Variants of a nanobody against the serine-protein kinase RsbW

Target, the serine-protein kinase RsbW from Desulfovibrionaceae: MDEVVVLRLSNQLPELDRLAEAVEAFGERHGFPRKTVYQLRLVLDELLTNVISYGFSDNKDHEIEVEIRLAGSQLQFRIEDDAAPFDPLRVDSPDLTTTVEDRAIGGLGIHLVRKLMDSVHYERRDDKNRLFLEKTIS

Starting nanobody, numbered sequentially rather than by an antibody scheme: QLQLVESGGGLVQAGGSLRLSCTASGSSPFMGWFRQGPGKEREFVAVISYNGEFTFYVDSVKGRFTISRDNAKNTLYLQMNSLKSEDTAVYYCAAMLTLSSKYVYWGKGTRVTVSS

Computed backbone of the complex, before any changes:
Amino acid sequence: MDEVVVLRLSNQLPELDRLAEAVEAFGERHGFPRKTVYQLRLVLDELLTNVISYGFSDNKDHEIEVEIRLAGSQLQFRIEDDAAPFDPLRVDSPDLTTTVEDRAIGGLGIHLVRKLMDSVHYERRDDKNRLFLEKTIS
Amino acid sequence: QLQLVESGGGLVQAGGSLRLSCTASGSSPFMGWFRQGPGKEREFVAVISYNGEFTFYVDSVKGRFTISRDNAKNTLYLQMNSLKSEDTAVYYCAAMLTLSSKYVYWGKGTRVTVSS
């Protein structure tokens, strides 16, 4: 019924496969609709790709902690890293590549996240970036 | 490398309709349409997720354009109705792993000209 899973990922894009597998397994254990699991994967892929692609400018190894918590029907994610301050909800492109293609796509990811999750917020606390997501599972 | 080939562009009168197609050599979590008008930067038009449950359109085409995909054929479509002269552009198919733009494959484009 209730469950907490914690993953520790390196700040490398292939690590997103480990996250996807954990979310699929979590959804299977708790009987989430396939649509719900798919939406969670889209949101997490989007946010973690932003964190990994733009949040670690020092070229050092960093750990990303992902906590998945189900309590009753409420699913919560906490995504935490120790890099410099970076809010993945505010990825609009002045620090990105300057290609026209990059500017054309900028901001679409946040529309996805806000459409699919019940709440999302970012905070910087205790020298960590912390991102919180919530969704009620029907 | 994922390959994308657009088709269906052409000359059409204002108020008319046109359907663009894009055949991909493989699947992608997101596919979308972008366009570049004369003297303008490439701009977003529409995007669709693999299972069709997420779609999003630029405001200027809402209610007139419909994005869809046929995953069995690896084909993306854009139905364009009520075309206006400002819809004149080269239309590009895109395949994306995420909407963060780092992992985008582009087609070569198909030209749409809307005459009055």

All structures and binding outcomes described here were computational predictions, and none was measured.

1. The swap F30V, in the binder's first hypervariable loop (CDR1), was expected to give a much weaker binder than the starting design. F30 had rested against the target's L42 and L112, two hydrophobic helix residues, and with valine the complex could not be modelled reliably. The shorter side chain may have removed support that the starting interface needed. The starting design remained the running best.

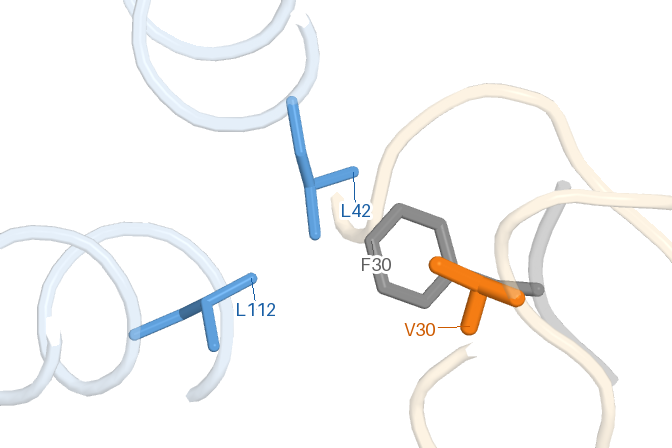
F30V beside the target's L42 and L112, with the old side chain in gray, the new one in orange and target residues in blue. Here and below, any dashes link polar atoms that lie close in one sampled model; the text goes by what most predictions agree on, which may be fewer bonds.

2. The CDR3 mutant S101K/Y103F was expected to be a weaker binder and was set aside. S101 had lain against the target's I105, while Y103 had only grazed its L13. The swaps put a long, charged side chain beside a hydrophobic residue and removed a hydroxyl from a marginal contact. No dependable pose emerged, and neither swap could be singled out as the cause.

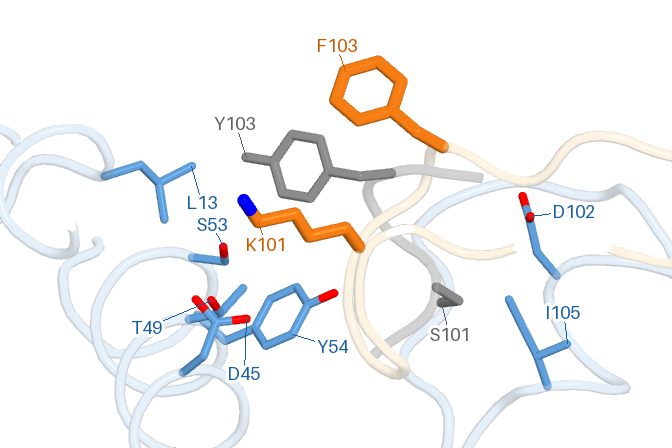
S101K/Y103F with the target's L13, I105 and other nearby residues.

3. With T55Y, at the end of CDR2, predicted binding stayed about the same. Threonine had made only glancing contact with the target's K115, and tyrosine did no more. The added ring apparently found nothing to rest on, and the swap was not kept.

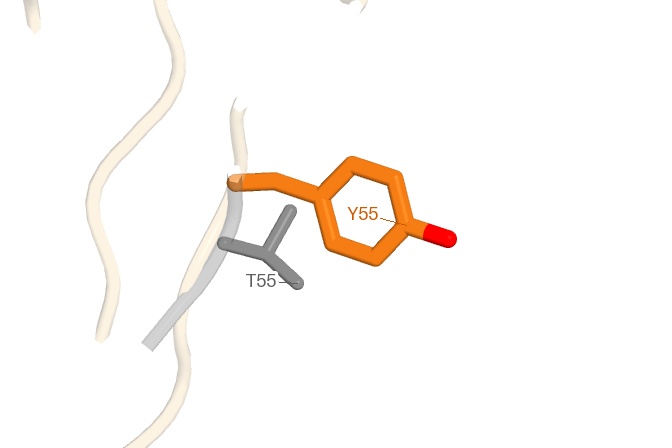
T55Y, with no target residue close enough to be drawn.

4. M96Q/K102R, both in CDR3, was expected to be a far weaker binder than the running best, still the starting design. M96 had just brushed the target's I105, and K102 had leaned on its S53 and Y54. The mutant could not be placed with confidence, so the contacts did not reveal whether the polar glutamine, the bulkier arginine or the pair was responsible.

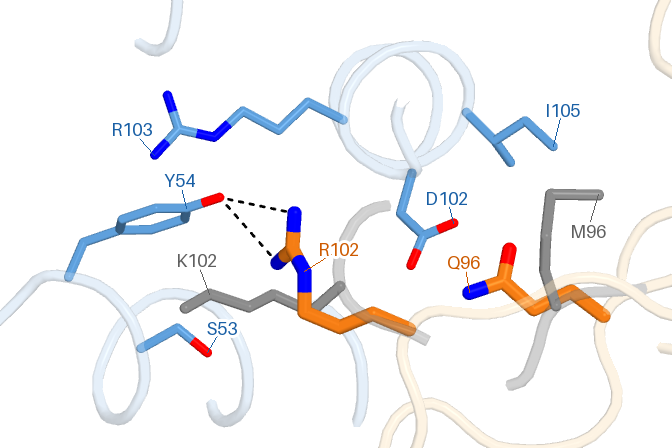
M96Q/K102R with the target's S53, Y54, D102, R103 and I105.

5. The CDR2 swap N51Y was expected to give a stronger binder, and this mutant became the running best. Asparagine had touched only the target's Y38, whereas tyrosine reached both Y38 and K35, one helical turn apart. A broad ring can lie against another ring and along the hydrocarbon stem of a lysine, which plausibly helped. The whole pose also shifted. The binder's F44, Y50 and F54 gained contacts with the target's L96, Y38 and H111, respectively. Meanwhile, its F34 and F56 left the target's A104 and H111, and its S100 lost a hydrogen bond to the target's N50.

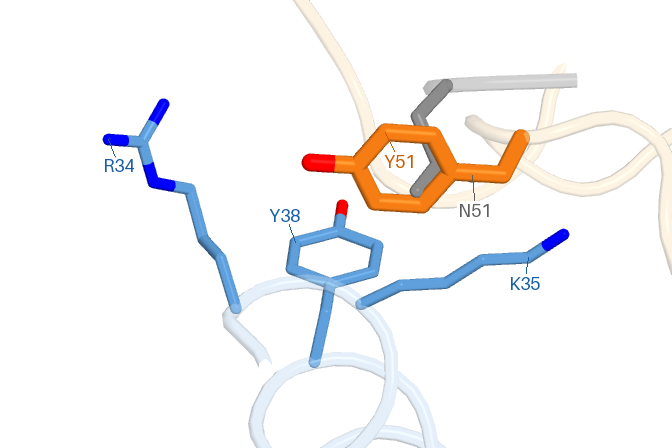
N51Y next to the target's R34, K35 and Y38.

6. F30V/E53D, spanning CDR1 and CDR2, was expected to be a stronger binder, and both swaps joined N51Y in the running best. V30 gave up phenylalanine's contact with the target's L112 and scarcely reached its L42. E53 had simply rested on the target's Q39, but the shorter D53 hydrogen-bonded to it and lay against the target's K35 and L116. The binder's S100 also met the target's T49. A better-placed carboxylate may have outweighed the lost packing, although the swaps were not separated here. F30V, so costly alone in mutant 1, was evidently tolerable alongside Y51 and D53.

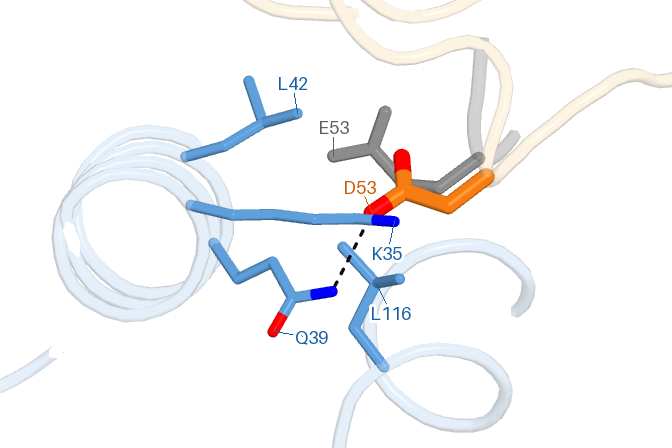
E53D among the target's K35, Q39, L42 and L116.

7. Combining D53Y in CDR2 with V104E in CDR3 was expected to make a much weaker binder, so neither was kept. Tyrosine removed the carboxylate that had bonded to the target's Q39, and glutamate introduced a charge where valine had sat against the target's R103 and A104. A neighboring arginine might seem to invite a glutamate, but no trustworthy pose was obtained to show such a pairing.

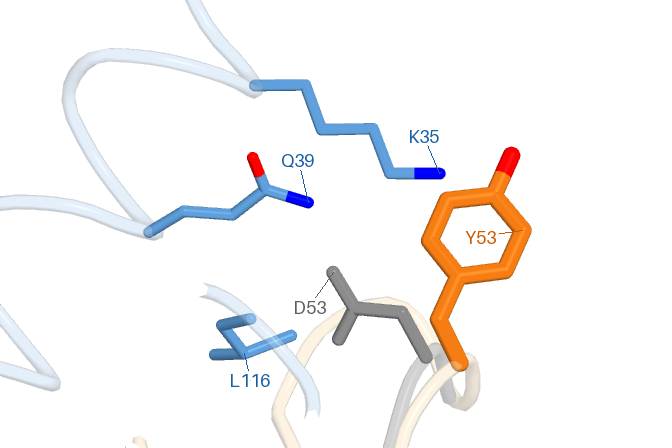
D53Y laid onto the earlier design's pose, with the target's K35, Q39 and L116.

8. Y51I was expected to be a weaker binder, and tyrosine stayed. Isoleucine still touched the target's K35 and Y38, but the binder's D53 lost contact with K35 and its S100 with the target's T49, while its F56 regained the target's H111. Hydrophobic character alone therefore seemed insufficient at position 51, where a flat ring probably fitted the helix surface better than a branched chain.

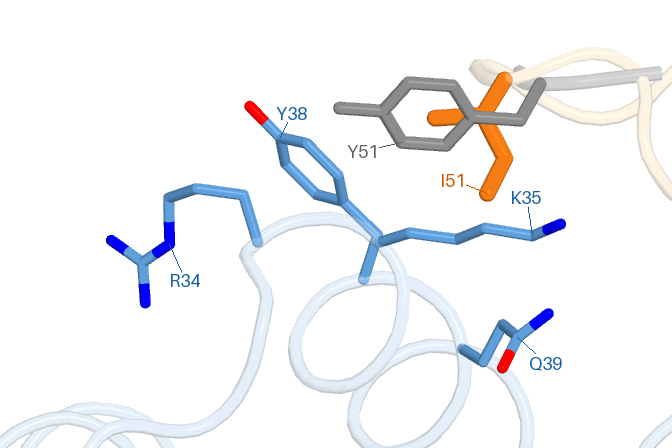
Y51I beside the target's R34, K35, Y38 and Q39.

9. For the CDR2 mutant Y51N/F54Y, the expectation was a far weaker binder, and the running best was unchanged. The first swap undid the gain of mutant 5. The second added a hydroxyl to a ring nestled among the target's L108, H111, L112 and K115, where a polar group might have lacked a partner. Without a reliable model of the complex, the cost could not be divided between them.

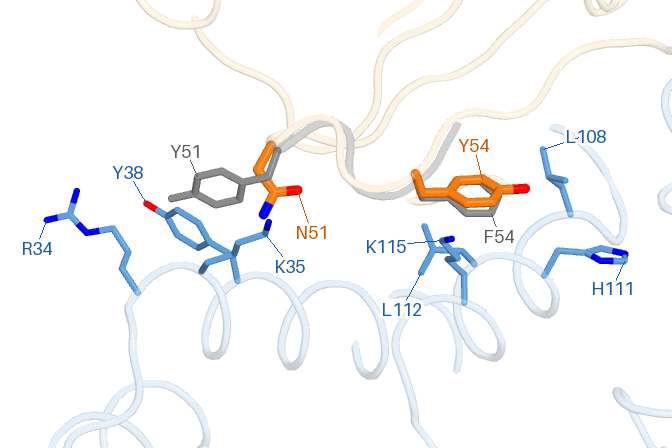
Y51N/F54Y laid onto the earlier design's pose, with target residues including K35, Y38, H111 and L112.

10. The single swap F54M was expected to yield a much weaker binder and was dropped. Methionine kept the target's L112 and K115 and reached its L116, but no longer touched its L108 or H111. As the pose moved, the binder's P29 and Y50 gained backbone hydrogen bonds with the target's Y38, its F56 traded the target's P94 for L112, and its D53 left L116. The new contacts did not compensate, which suggested that this patch favored a rigid aromatic ring over a flexible hydrophobic chain.

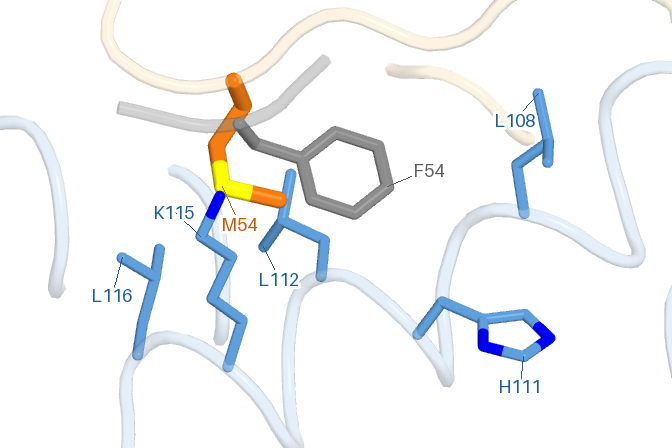
F54M with the target's L108, H111, L112, K115 and L116.

11. V104Y, near the end of CDR3, was expected to be a stronger binder and became the running best, joining F30V, N51Y and E53D. Its own contacts did not explain the gain: valine had lain against the target's R103 and A104, while tyrosine merely skimmed its I105. Elsewhere, the binder's F56, T98 and K102 picked up contacts with the target's H111, T49 and S53, respectively. The benefit may thus have been indirect, arising from how the loop was seated.

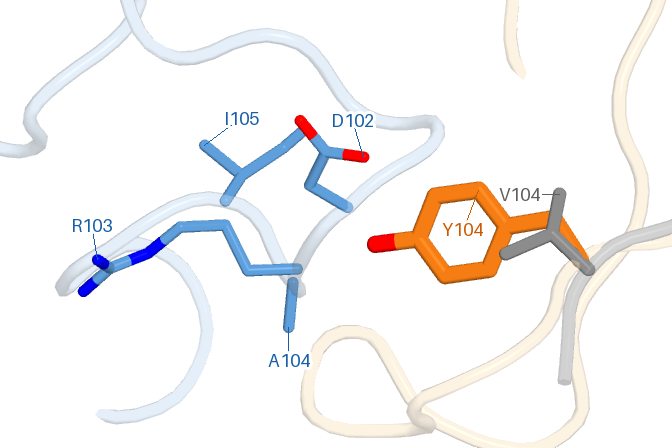
V104Y near the target's D102, R103, A104 and I105.

12. A far weaker binder was expected from the CDR2 pair D53L/F54I, which was not carried forward. Leucine resembles aspartate in shape, but its side chain could not hydrogen-bond to the target's Q39. Isoleucine removed the ring that had covered the target's H111, L112 and K115. Either loss could have mattered, and no convincing pose was found.

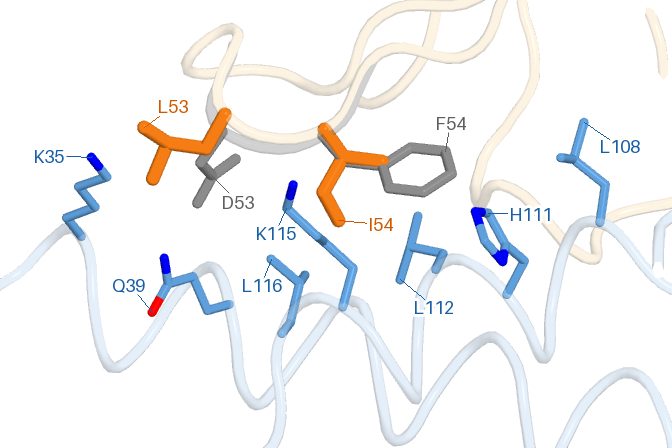
D53L/F54I laid onto the earlier design's pose, with target residues including K35, Q39, H111, L112 and K115.

13. K102R alone was expected to be neither a stronger nor a weaker binder, so lysine was retained. Arginine preserved the contacts with the target's S53 and Y54 and added a hydrogen bond to the backbone of S53, while the binder's T98 slipped off the target's T49. Either long, positive side chain seemed to serve. In hindsight this cast suspicion on M96Q in mutant 4, although the background had since changed.

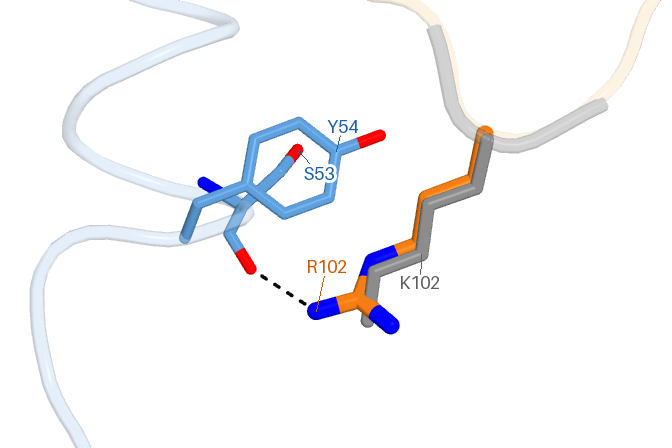
K102R beside the target's S53 and Y54.

14. P29I/K102I, in CDR1 and CDR3, was expected to be a weaker binder and was discarded. Proline had hardly reached the target's Y38 and L42, whereas I29 settled against L42. I102 left the target's S53 and Y54 for its D102 and R103, a charged setting for a nonpolar side chain. That exchange may have hurt, but so may the loss of proline's restraint on CDR1.

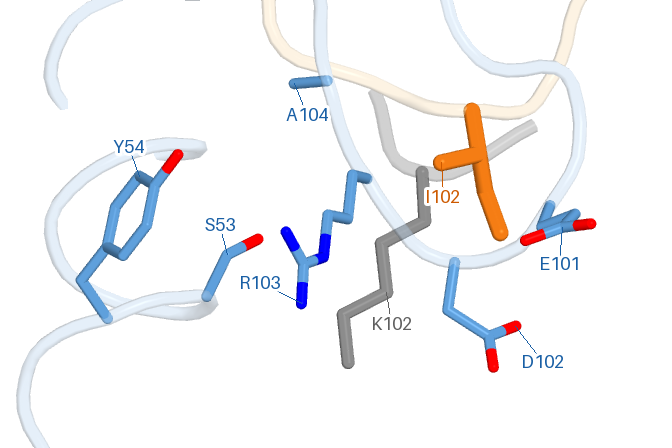
K102I with the target's S53, Y54 and residues E101 to A104.

15. With F54V/L99N, in CDR2 and CDR3, the nanobody was expected to be a much weaker binder, and the running best stood. L99 had made a backbone hydrogen bond to the target's E46 and fitted against its E46, L108, G109 and L112. The binder's F54 had also touched L112. Shrinking one side chain and making the other polar probably stripped much of the cover from this hydrophobic patch, and the mutant had no well-defined pose.

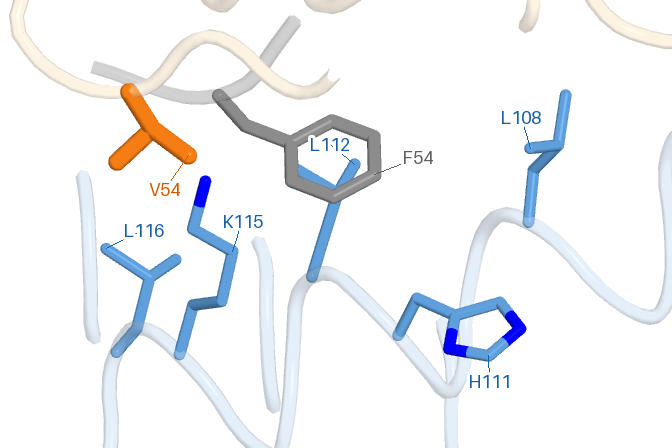
F54V with the target's L108, H111, L112, K115 and L116.

16. On its own, D53Y was expected to produce a far weaker binder, so aspartate remained. Tyrosine still touched the target's K35 but lost both the contact and the hydrogen bond with its Q39. The binder's Y51, F54 and V58 also parted from the target's K35, H111 and L96, respectively, and a restored hydrogen bond from its S100 to the target's N50 did not make up for this. The large ring apparently unsettled its neighbors, and it could have been enough to account for mutant 7.

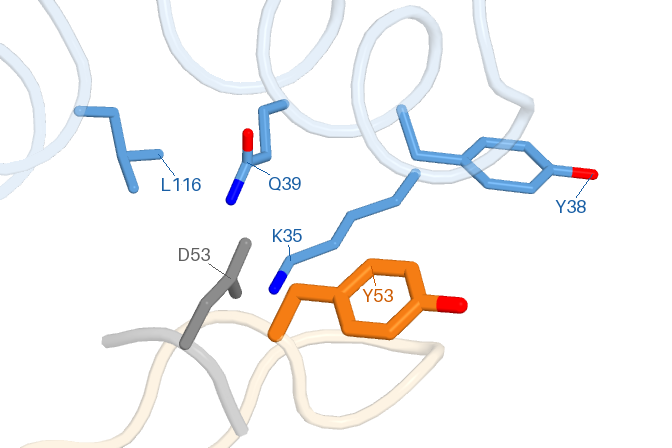
D53Y among the target's K35, Y38, Q39 and L116.

17. F56Y, just beyond CDR2, was expected to bind about as well as the running best and was not adopted. Phenylalanine had touched the target's P94, L96, L108 and H111. Tyrosine held only P94 and L108, and the binder's T98 lost the target's T49. Keeping an aromatic ring seemed sufficient here, even with some contacts gone.

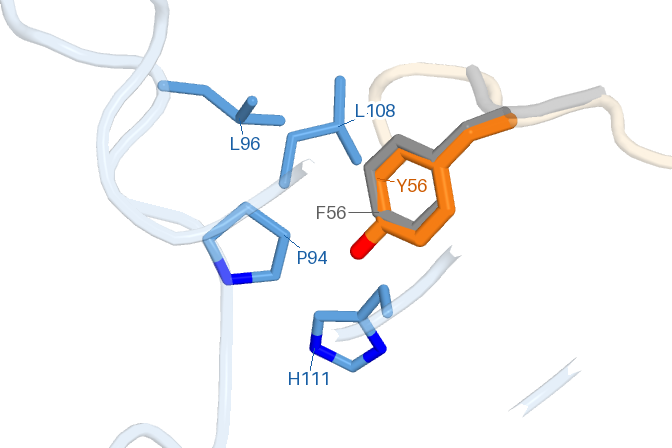
F56Y with the target's P94, L96, L108 and H111.

18. Y51H/L99K, in CDR2 and CDR3, was expected to be a much weaker binder and was rejected. Histidine offered a smaller, more polar ring to the target's K35 and Y38, while lysine brought a charge to the site lined by its L108, G109 and L112. Burying that charge would probably have been costly despite the target's nearby E46. However, the mutant could not be positioned reliably, and neither swap was tried alone.

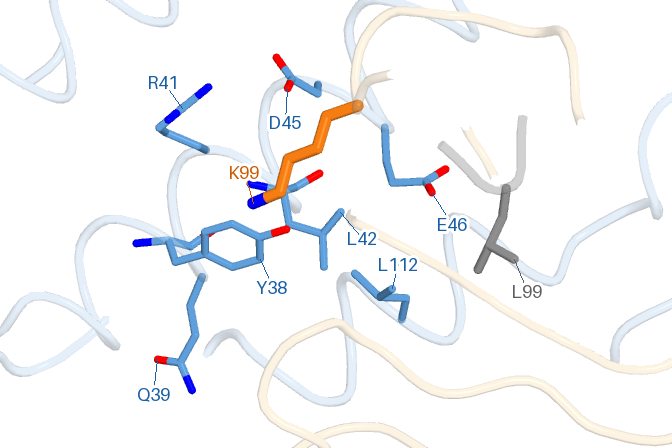
L99K laid onto the earlier design's pose, with target residues including L42, D45, E46 and L112.

The best design overall was mutant 11, which carried F30V/N51Y/E53D/V104Y. It was expected to be a far stronger binder than the starting design, and its interface was predicted with confidence.

Final sequence: QLQLVESGGGLVQAGGSLRLSCTASGSSPVMGWFRQGPGKEREFVAVISYYGDFTFYVDSVKGRFTISRDNAKNTLYLQMNSLKSEDTAVYYCAAMLTLSSKYYYWGKGTRVTVSS

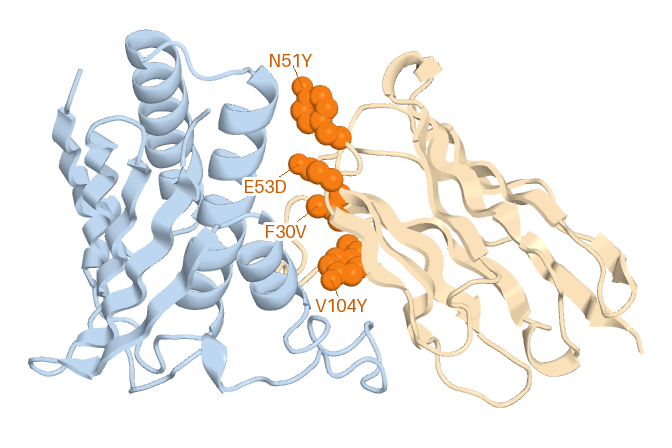
The whole final complex, with the target in pale blue, the binder in pale orange and the side chains that differ from the start as orange spheres.

The predictions favored a binder that covered the target's helical stretch from L108 to K115 with large nonpolar side chains: phenylalanine at 54, phenylalanine or tyrosine at 56, and leucine at 99, although that leucine was only ever changed in double mutants. The binder's framework residues F34, F44 and V58 extended this cover onto the target's loop residues L96 and I105. Beside it, the binder's L99 and S100 hydrogen-bonded to the target's E46, and S100 also to the target's Y54.

Against the target's K35, Y38 and Q39, the models preferred tyrosine at binder position 51 and a short, hydrogen-bonding aspartate at 53. Lysine or arginine suited position 102, and tyrosine was favored at 104, perhaps indirectly. The clearest choices to avoid were methionine at 54, a bulky ring at 53 and loss of the ring at 51, with polar or charged residues at 99 also suspect. Valine at 30 was favored only in designs that also carried Y51 and D53.